The target is an ArsR/SmtB family transcription factor from Alphaproteobacteria, possibly just one domain of it, and the binder is a 93-residue minibinder. Every structure and every effect on binding described here is computed, not measured.

Target sequence: MSSQPKIAGRTSTPMRPADPDPFLLSGLTAIADPTRLRILTALREGHEACREIEGYVGIHVSDLARVVAMTQPAVSQHLARLRQAGLVKVTRKGQYAYYLRDEGALARLRKAIATI

Starting design: NKKIDKLFKKFQRFLKRMAKRAPPDSKKMKKLMRKALKKMKKAKKKAMKEAKNPKSSKKAFKKFKKKVQSTQQKLFIEKLILKMRKEKKKSSQ

In silico complex, binder last:
């Protein structure tokens, strides 16, 4: 029985660019809004100004509404979009919801942007 | 009672840092900070009075601490509102 020589030759398939990180698209979509950018700015400044206040858990949704000059239901819709994209965290203190930026998620988004 | 006094001094330093780092850009913010200090002086006086009774001293400090923290947050929020209002005016001109 003759053994066939093993043919190592094969044409390389052209390399496809890797599909974008799905988080890049969802993150960019979530921040592509003037109100949501203002919310993220307010949350960043809150952390910077208040990090020395013991027990600081973020900005209450009613205060965010005042800061961006919108109704609380309207701001809640924007916060839901940011939360669904993983860019903000919510902390409940009693019946109140407080929001912080997810700094790890935002760092990941910045890193993903840098690849394009 | 030393704790209450220390916490009030910490609040005064917070007001000074707030004024230095980003000076109030309006008379409204200066008024708000003055009102907050007056309110905290009153709250300190009340807390010191309540703390004279050893049975209520711990509760008096905890109550005052919460008031300091909420006042600091309120001042920050009002500063943000004024900043965001000013930025909106610029873009509409």
């Amino acid at each position: 029985m003759s053994s066939q020589p093993k043919i190592a030759g094969r044409t390389s398939t052209p390399m496809r660019p890797a599909d974008p990180d799905p988080f890049l698209l969802s993150g960019l979509t979530a921040i592509a809004d003037p109100t949501r950018l203002r919310i993220l700015t307010a949350l960043r400044e809150g952390h910077e100004a208040c990090r020395e206040i013991e027990g600081y858990v973020g900005i209450h949704v009613s205060d965010l509404a005042r800061v961006v000059a919108m109704t609380q239901p309207a701001v809640s819709q924007h916060l839901a979009r940011l939360r669904q994209a993983g860019l903000v965290k919510v902390t409940r203190k009693g019946q109140y919801a407080y929001y912080l930026r997810d700094e790890g998620a935002l760092a990941r988004l910045r890193k993903a942007i840098a690849t394009i | 009672n030393k704790k209450i006094d220390k916490l009030f001094k910490k609040f005064q330093r917070f007001l000074k840092r707030m004024a230095k780092r980003a000076p109030p850009d309006s008379k409204k913010m200066k008024k708000l900070m003055r009102k907050a200090l007056k309110k905290m002086k009153k709250a300190k006086k009340k807390a010191m009075k309540e703390a004279k009774n050893p049975k209520s001293s711990k509760k008096a400090f905890k109550k005052f601490k919460k008031k300091v923290q909420s006042t600091q947050q309120k001042l920050f929020i009002e500063k943000l509102i004024l900043k965001m209002r000013k930025e909106k005016k610029k873009s509409s001109q």

The starting design lays its third helix across the target. Binder F76 rests on target E45, G46, A49, C50 and I59, and binder I77 on I59 and D63. Further along, binder L80 covers A42, E45 and V67, I81 covers R66 and V67, and M84 sits among R38, T41, A42 and V67. Binder Q69, Q72 and Q73 meet the target loop carrying I53 and Y56. Around the edges, binder R17, K65, E78 and K83 form salt bridges with target E52, E54, R66 and E45, respectively.

Each step changes the binder, starting from the best design so far, and is judged against that design.

Q: What do K65→N, Q69→M, I77→K and L80→K do to the starting design?

A: Predicted affinity falls sharply, and the binder cannot be placed reliably. I77 and L80 covered hydrophobic target residues, including I59 and V67, where charged lysines probably fit poorly. The changes at 65 and 69, which both contacted target E54, may also contribute.

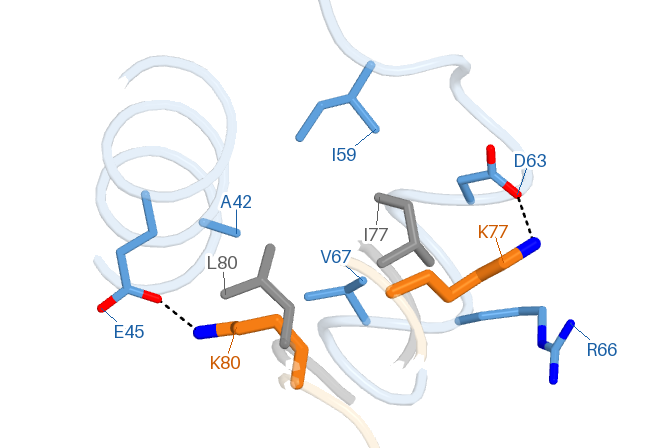
I77→K and L80→K near target A42, E45, I59, D63 and V67, with old side chains gray, new ones orange and target residues blue. Only one of the repeated predictions is pictured each time, with dashes for its possible hydrogen bonds; the text follows the consensus of the predictions, so the two can differ.

Q: How does the design fare with Q73→R, L80→V, I81→S and M84→V?

A: It is predicted to bind far more weakly, with no dependable binding geometry. Binder L80, I81 and M84 all touched target V67, and shortening them together plausibly leaves that patch uncovered. Arginine also replaces the glutamine that lay against target Y56.

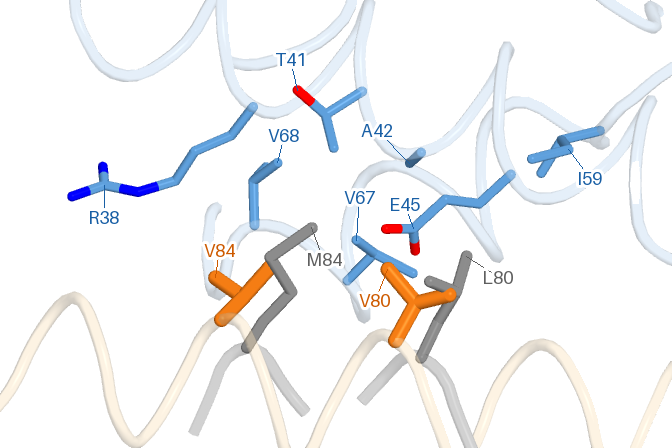
L80→V and M84→V near target R38, T41, A42, E45 and V67.

Q: What follows from F14→M, K65→M, F76→I and E78→L?

A: The set is predicted to be damaging. I76 keeps target A49 and C50 but loses E45, G46 and I59, suggesting that isoleucine cannot span the surface the ring covered. The salt bridges to target E54 and R66 disappear, while M14 only grazes A49 and I53.

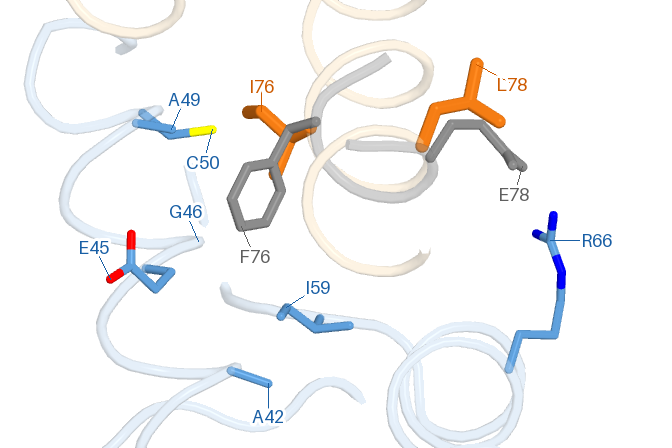
F76→I and E78→L near target G46, A49, C50, I59 and R66.

Q: What happens with Q69→N and I77→R?

A: Predicted affinity falls steeply, and the model finds no convincing placement. Q69 had touched target I53 and hydrogen-bonded to the E54 backbone. Arginine at 77 might pair with target D63, but it would bring charge to hydrophobic I59. This step cannot separate the two changes.

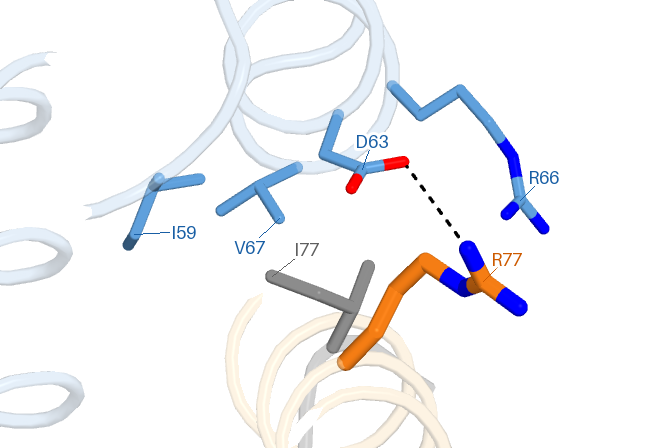
I77→R near target I59, D63, R66 and V67.

Q: What is the effect of E78→K with L80→A?

A: The pair is predicted to be severely damaging, leaving the binder's position uncertain. Lysine puts a positive charge where glutamate paired with target R66, and alanine is probably too short to cover target A42 and V67.

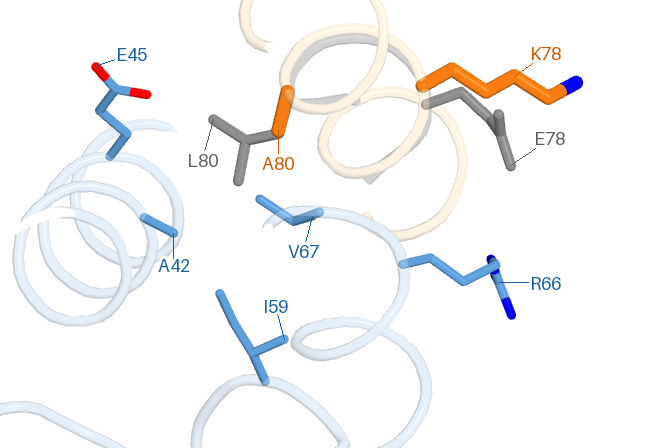
L80→A and E78→K near target A42, E45, R66 and V67.

Q: Where do R17→Q, Q72→M, E78→F and M84→L lead?

A: This variant is predicted to bind more weakly. L84 keeps target V67 but loses R38, T41 and A42, perhaps because branched leucine lacks methionine's reach. M72 still lies on target I53. Q17 and F78 give up their salt bridges, although binder R13 takes over the one to target E52.

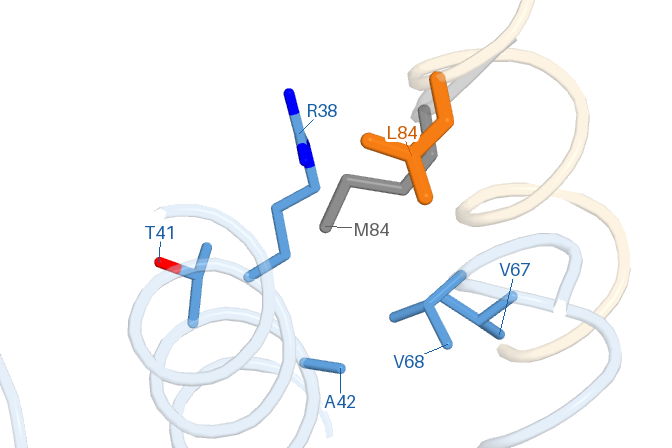
M84→L near target R38, T41, A42 and V67.

Q: What comes of Q69→N together with Q73→I?

A: Predicted affinity rises, and both changes are carried forward. I73 touches target I53 as well as Y56, a plausible hydrophobic match for this loop. N69 stays on I53 without the hydrogen bond to E54. The binder shifts, losing the R17 salt bridge while M84 and R85 gain hydrogen bonds involving target R38 and R66. Since Q69→N is acceptable here, I77→R looks the likelier problem in their earlier pairing.

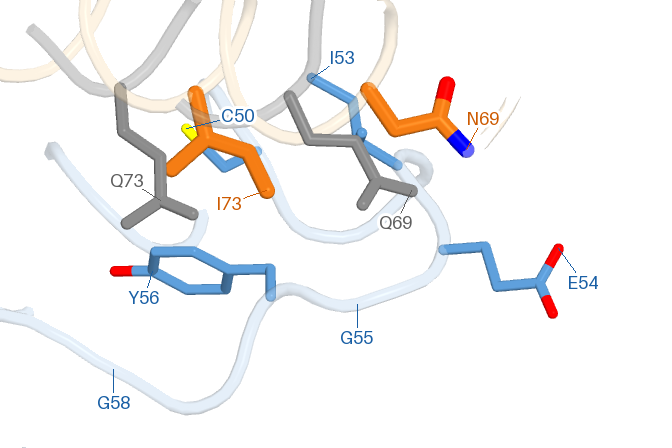
Q73→I and Q69→N near target I53, E54, G55 and Y56.

Q: How do F76→Q and I77→R affect the best design so far?

A: They are predicted to be highly damaging. Q76 stays on target A49 and C50 but loses I53. R77 forms a salt bridge with target D63, yet leaves I59 and comes close to positively charged R66. The new ion pair apparently cannot make up for the lost hydrophobic cover.

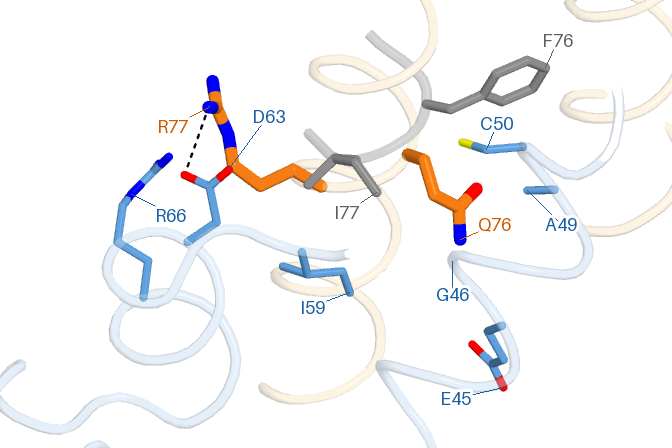
F76→Q and I77→R near target A49, C50, I59, D63 and R66.

Q: What results from K65→M, F76→Y, I77→Y and L80→R?

A: Much weaker binding is predicted, and no trustworthy complex emerges. K65 was only brushing target E54, so suspicion falls on the other changes. They add a hydroxyl, bulk and charge to the central stretch facing target A42, A49 and I59.

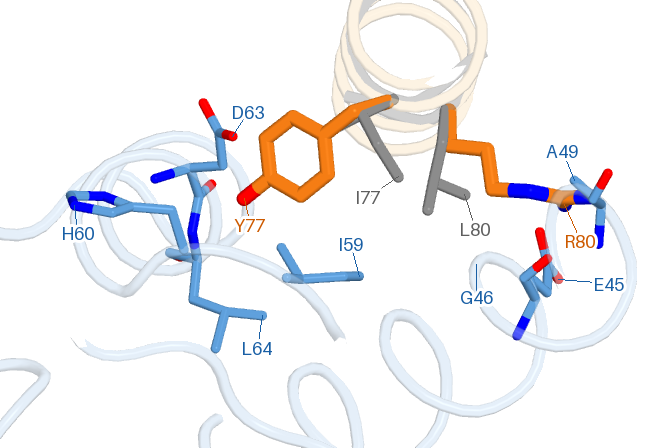
L80→R and I77→Y, with the variant laid onto the earlier design's pose, near target E45, A49, I59 and D63.

Q: What do E78→S and M84→Y bring?

A: A large fall in predicted affinity. Y84 keeps target R38 and V67 but trades T41 and A42 for V68 and A69, as though the ring cannot settle where methionine did. S78 loses the salt bridge to target R66, and binder R85 loses its hydrogen bond to that residue's backbone.

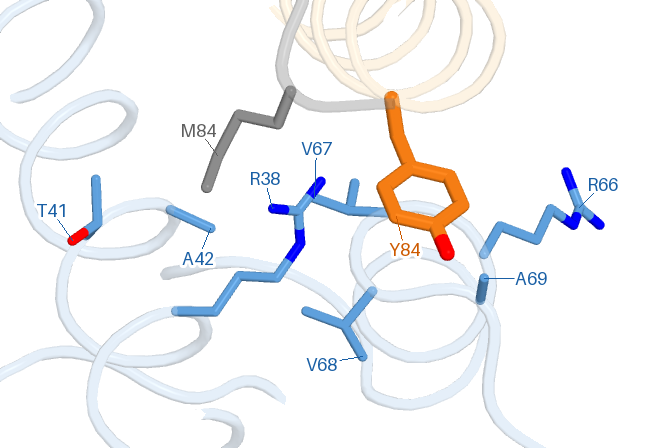
M84→Y near target R38, T41, A42, V67, V68 and A69.

Q: How does the binder respond to K28→E, I73→F, M84→W and R85→Y?

A: It is predicted to bind much more weakly. The binder shifts, with F73 leaving target I53 for I59 and D63 while keeping Y56. W84 loses target A42 and the hydrogen bond to R38, and neither Y85 nor E28 makes a lasting contact. The larger rings may push the helix out of its seat.

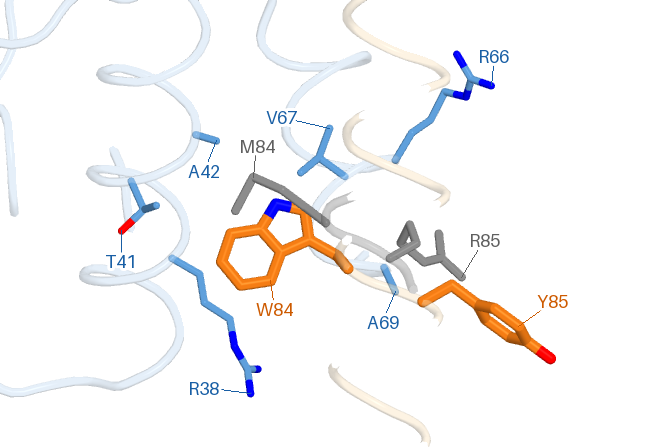
M84→W and R85→Y near target R38, T41, A42, R66 and V67.

Q: What happens when E78→F accompanies I81→L?

A: Predicted affinity falls. L81 keeps target R66 but loses D63 and V67, and F78 finds no stable partner in place of the salt bridge. Leucine and isoleucine are the same size, so the branching of the side chain may matter at 81.

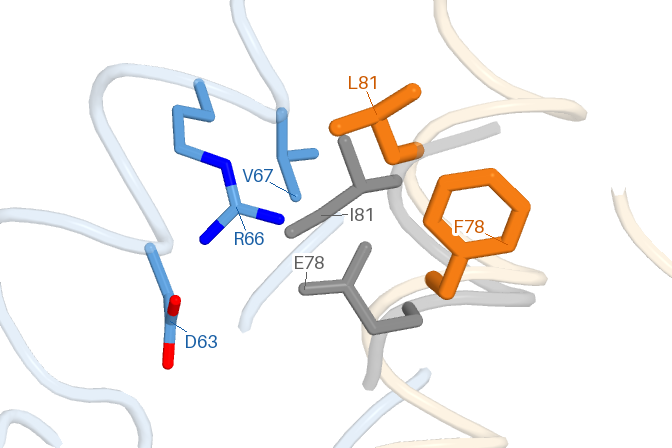
I81→L and E78→F near target D63, R66 and V67.

Q: What is the outcome of M84→P and K88→R?

A: The pair is predicted to be damaging. P84 loses all of methionine's contacts, and R88 no longer rests on target R38. Proline lacks a backbone NH and tends to disrupt helices, which could also explain why neighbouring binder R85 loses its hydrogen bond.

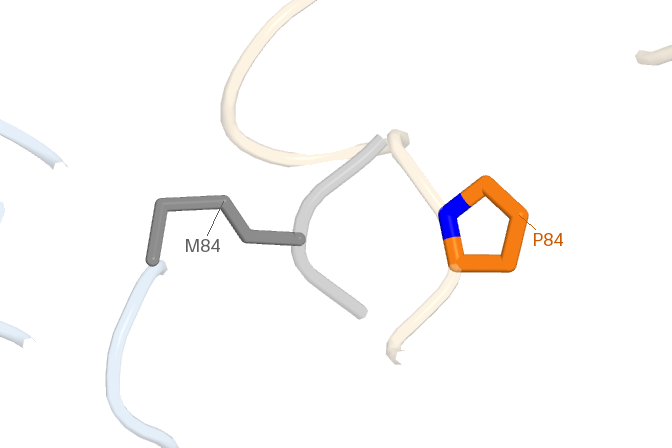
M84→P, with the old binder laid onto the new pose and no target residue close enough to be drawn.

Q: How do K65→R and M84→T play out?

A: Predicted affinity falls a long way. R65 forms a salt bridge with target E54 and T84 hydrogen-bonds to the V67 backbone, but methionine's packing is gone and the binder shifts. Polar contacts seem a poor substitute for filling that site.

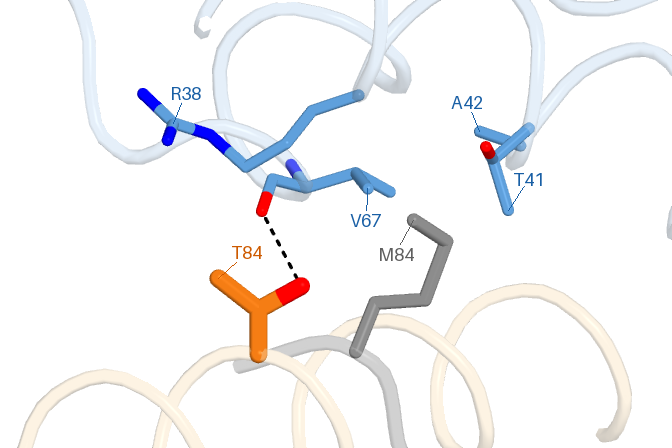
M84→T near target R38, T41, A42 and V67.

Q: What do I73→R and K88→R do together?

A: The design is predicted to bind more weakly. R73 leaves target I53 and Y56, consistent with a loop that prefers a compact hydrophobic partner. R88 hydrogen-bonds to the target V68 backbone but remains near the like charge of R38. Binder I77 also loses target I59.

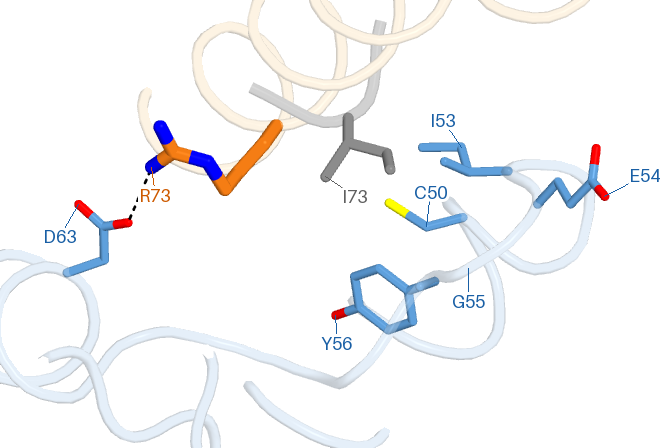
I73→R near target I53, E54, G55 and Y56.

Q: What follows from K28→L, F76→Y, L80→E and M84→S?

A: These changes are predicted to be very damaging, and the model cannot settle on a placement. E80 would bring negative charge beside target E45, S84 is probably too small for methionine's site, and Y76 adds a hydroxyl near target A49 and C50. Any benefit from removing K28's charge near target R66 is masked.

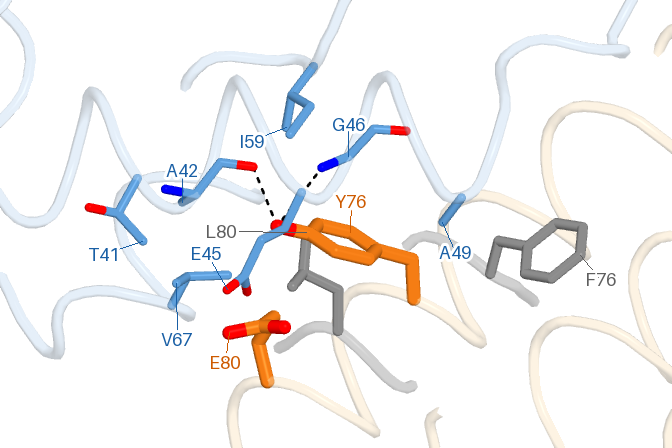
F76→Y and L80→E near target A42, E45, G46, A49 and I59.

Q: How does the design fare with K10→R, K74→R, E78→D and R85→Q?

A: The set is predicted to be advantageous, and all four changes are kept. Unlike the lysine it replaces, R74 engages the target, forming a salt bridge with D63 despite nearby R66. Q85 keeps the hydrogen bond to the R66 backbone without carrying a positive charge. D78 only brushes R66, so that salt bridge appears dispensable, and R10 has no regular contact. Better charge matching may explain the gain, but no single change can be credited.

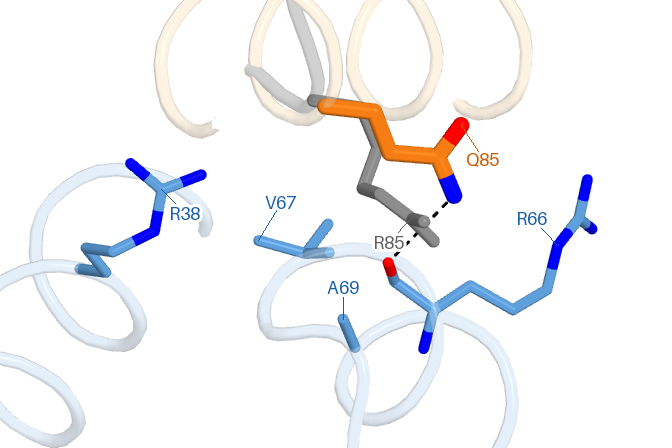
R85→Q near target R38, R66, V67 and A69.

Q: What is the effect of A22→L, R74→Q, M84→W and K88→A?

A: Far weaker binding is predicted. Q74 loses the salt bridge to target D63, W84 keeps only R38 and V67, and A88 lets go of R38 and V68. L22 stays clear of the target. The binder shifts and F76 loses target C50 and I53, again suggesting that tryptophan fits poorly.

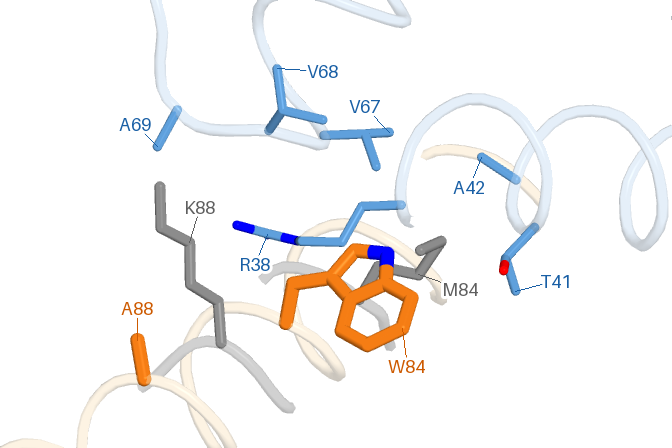
M84→W and K88→A near target R38, T41, A42, V67 and V68.

Q: What comes of K2→P and M84→F?

A: Predicted affinity falls. Position 2 is out of contact before and after, making F84 the likelier cause. It touches target R38, T41 and V67 but loses A42 and the hydrogen bond to R38. The binder shifts here too, pulling F76 off target C50 and I53.

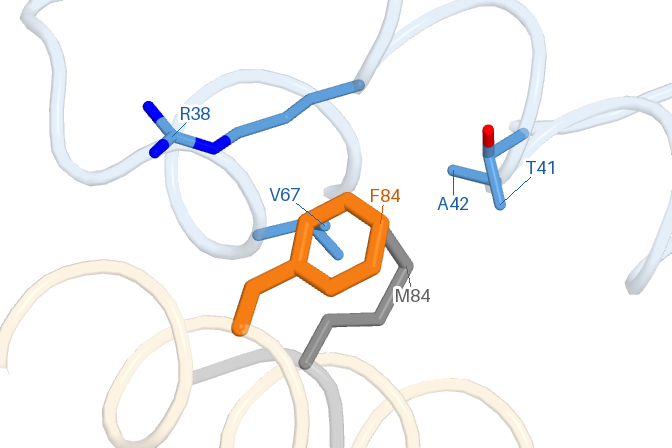
M84→F near target R38, T41, A42 and V67.

The best design overall carries K10→R, Q69→N, Q73→I, K74→R, E78→D and R85→Q. It is predicted to bind far more tightly than the starting design, and its interface is modelled with confidence.

Final design: NKKIDKLFKRFQRFLKRMAKRAPPDSKKMKKLMRKALKKMKKAKKKAMKEAKNPKSSKKAFKKFKKKVNSTQIRLFIDKLILKMQKEKKKSSQ

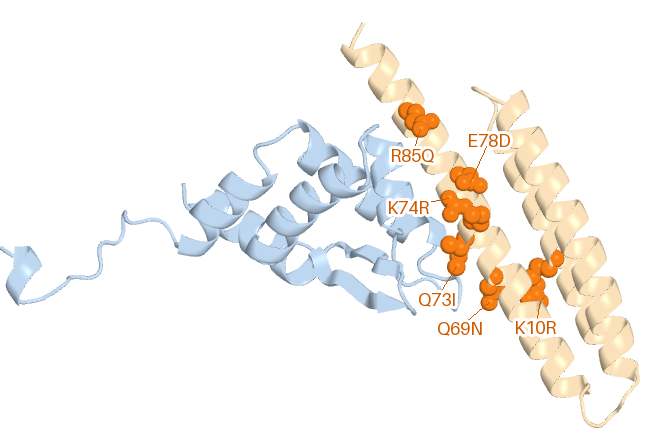
The whole final complex, with the target pale blue, the binder pale orange and the side chains that differ from the start as orange spheres.

The predictions favor a hydrophobic stripe along the binder's third helix, with shape mattering as well as size. It has isoleucine at 73 against target I53 and Y56, phenylalanine at 76 on A49, C50 and I53, and isoleucine at 77 over I59. It continues with leucine at 80 on target A42 and E45, and isoleucine at 81 on R66 and V67. At 84, slender, flexible methionine reaches among target R38, T41, A42 and V67, and every variant that replaced it ranked lower. Because changes always came in groups, these individual preferences are inferences.

Around the stripe, the predictions favor polar side chains matched to their neighbours. Binder K65, R74 and K83 pair with target E54, D63 and E45, while binder N69, Q85 and K88 hydrogen-bond to the target backbone at E54, R66 and V68. They disfavor charged or small polar residues within the stripe, shorter side chains at 80, and aromatic rings or proline at 84. A new salt bridge or hydrogen bond is not expected to repay the loss of that central packing.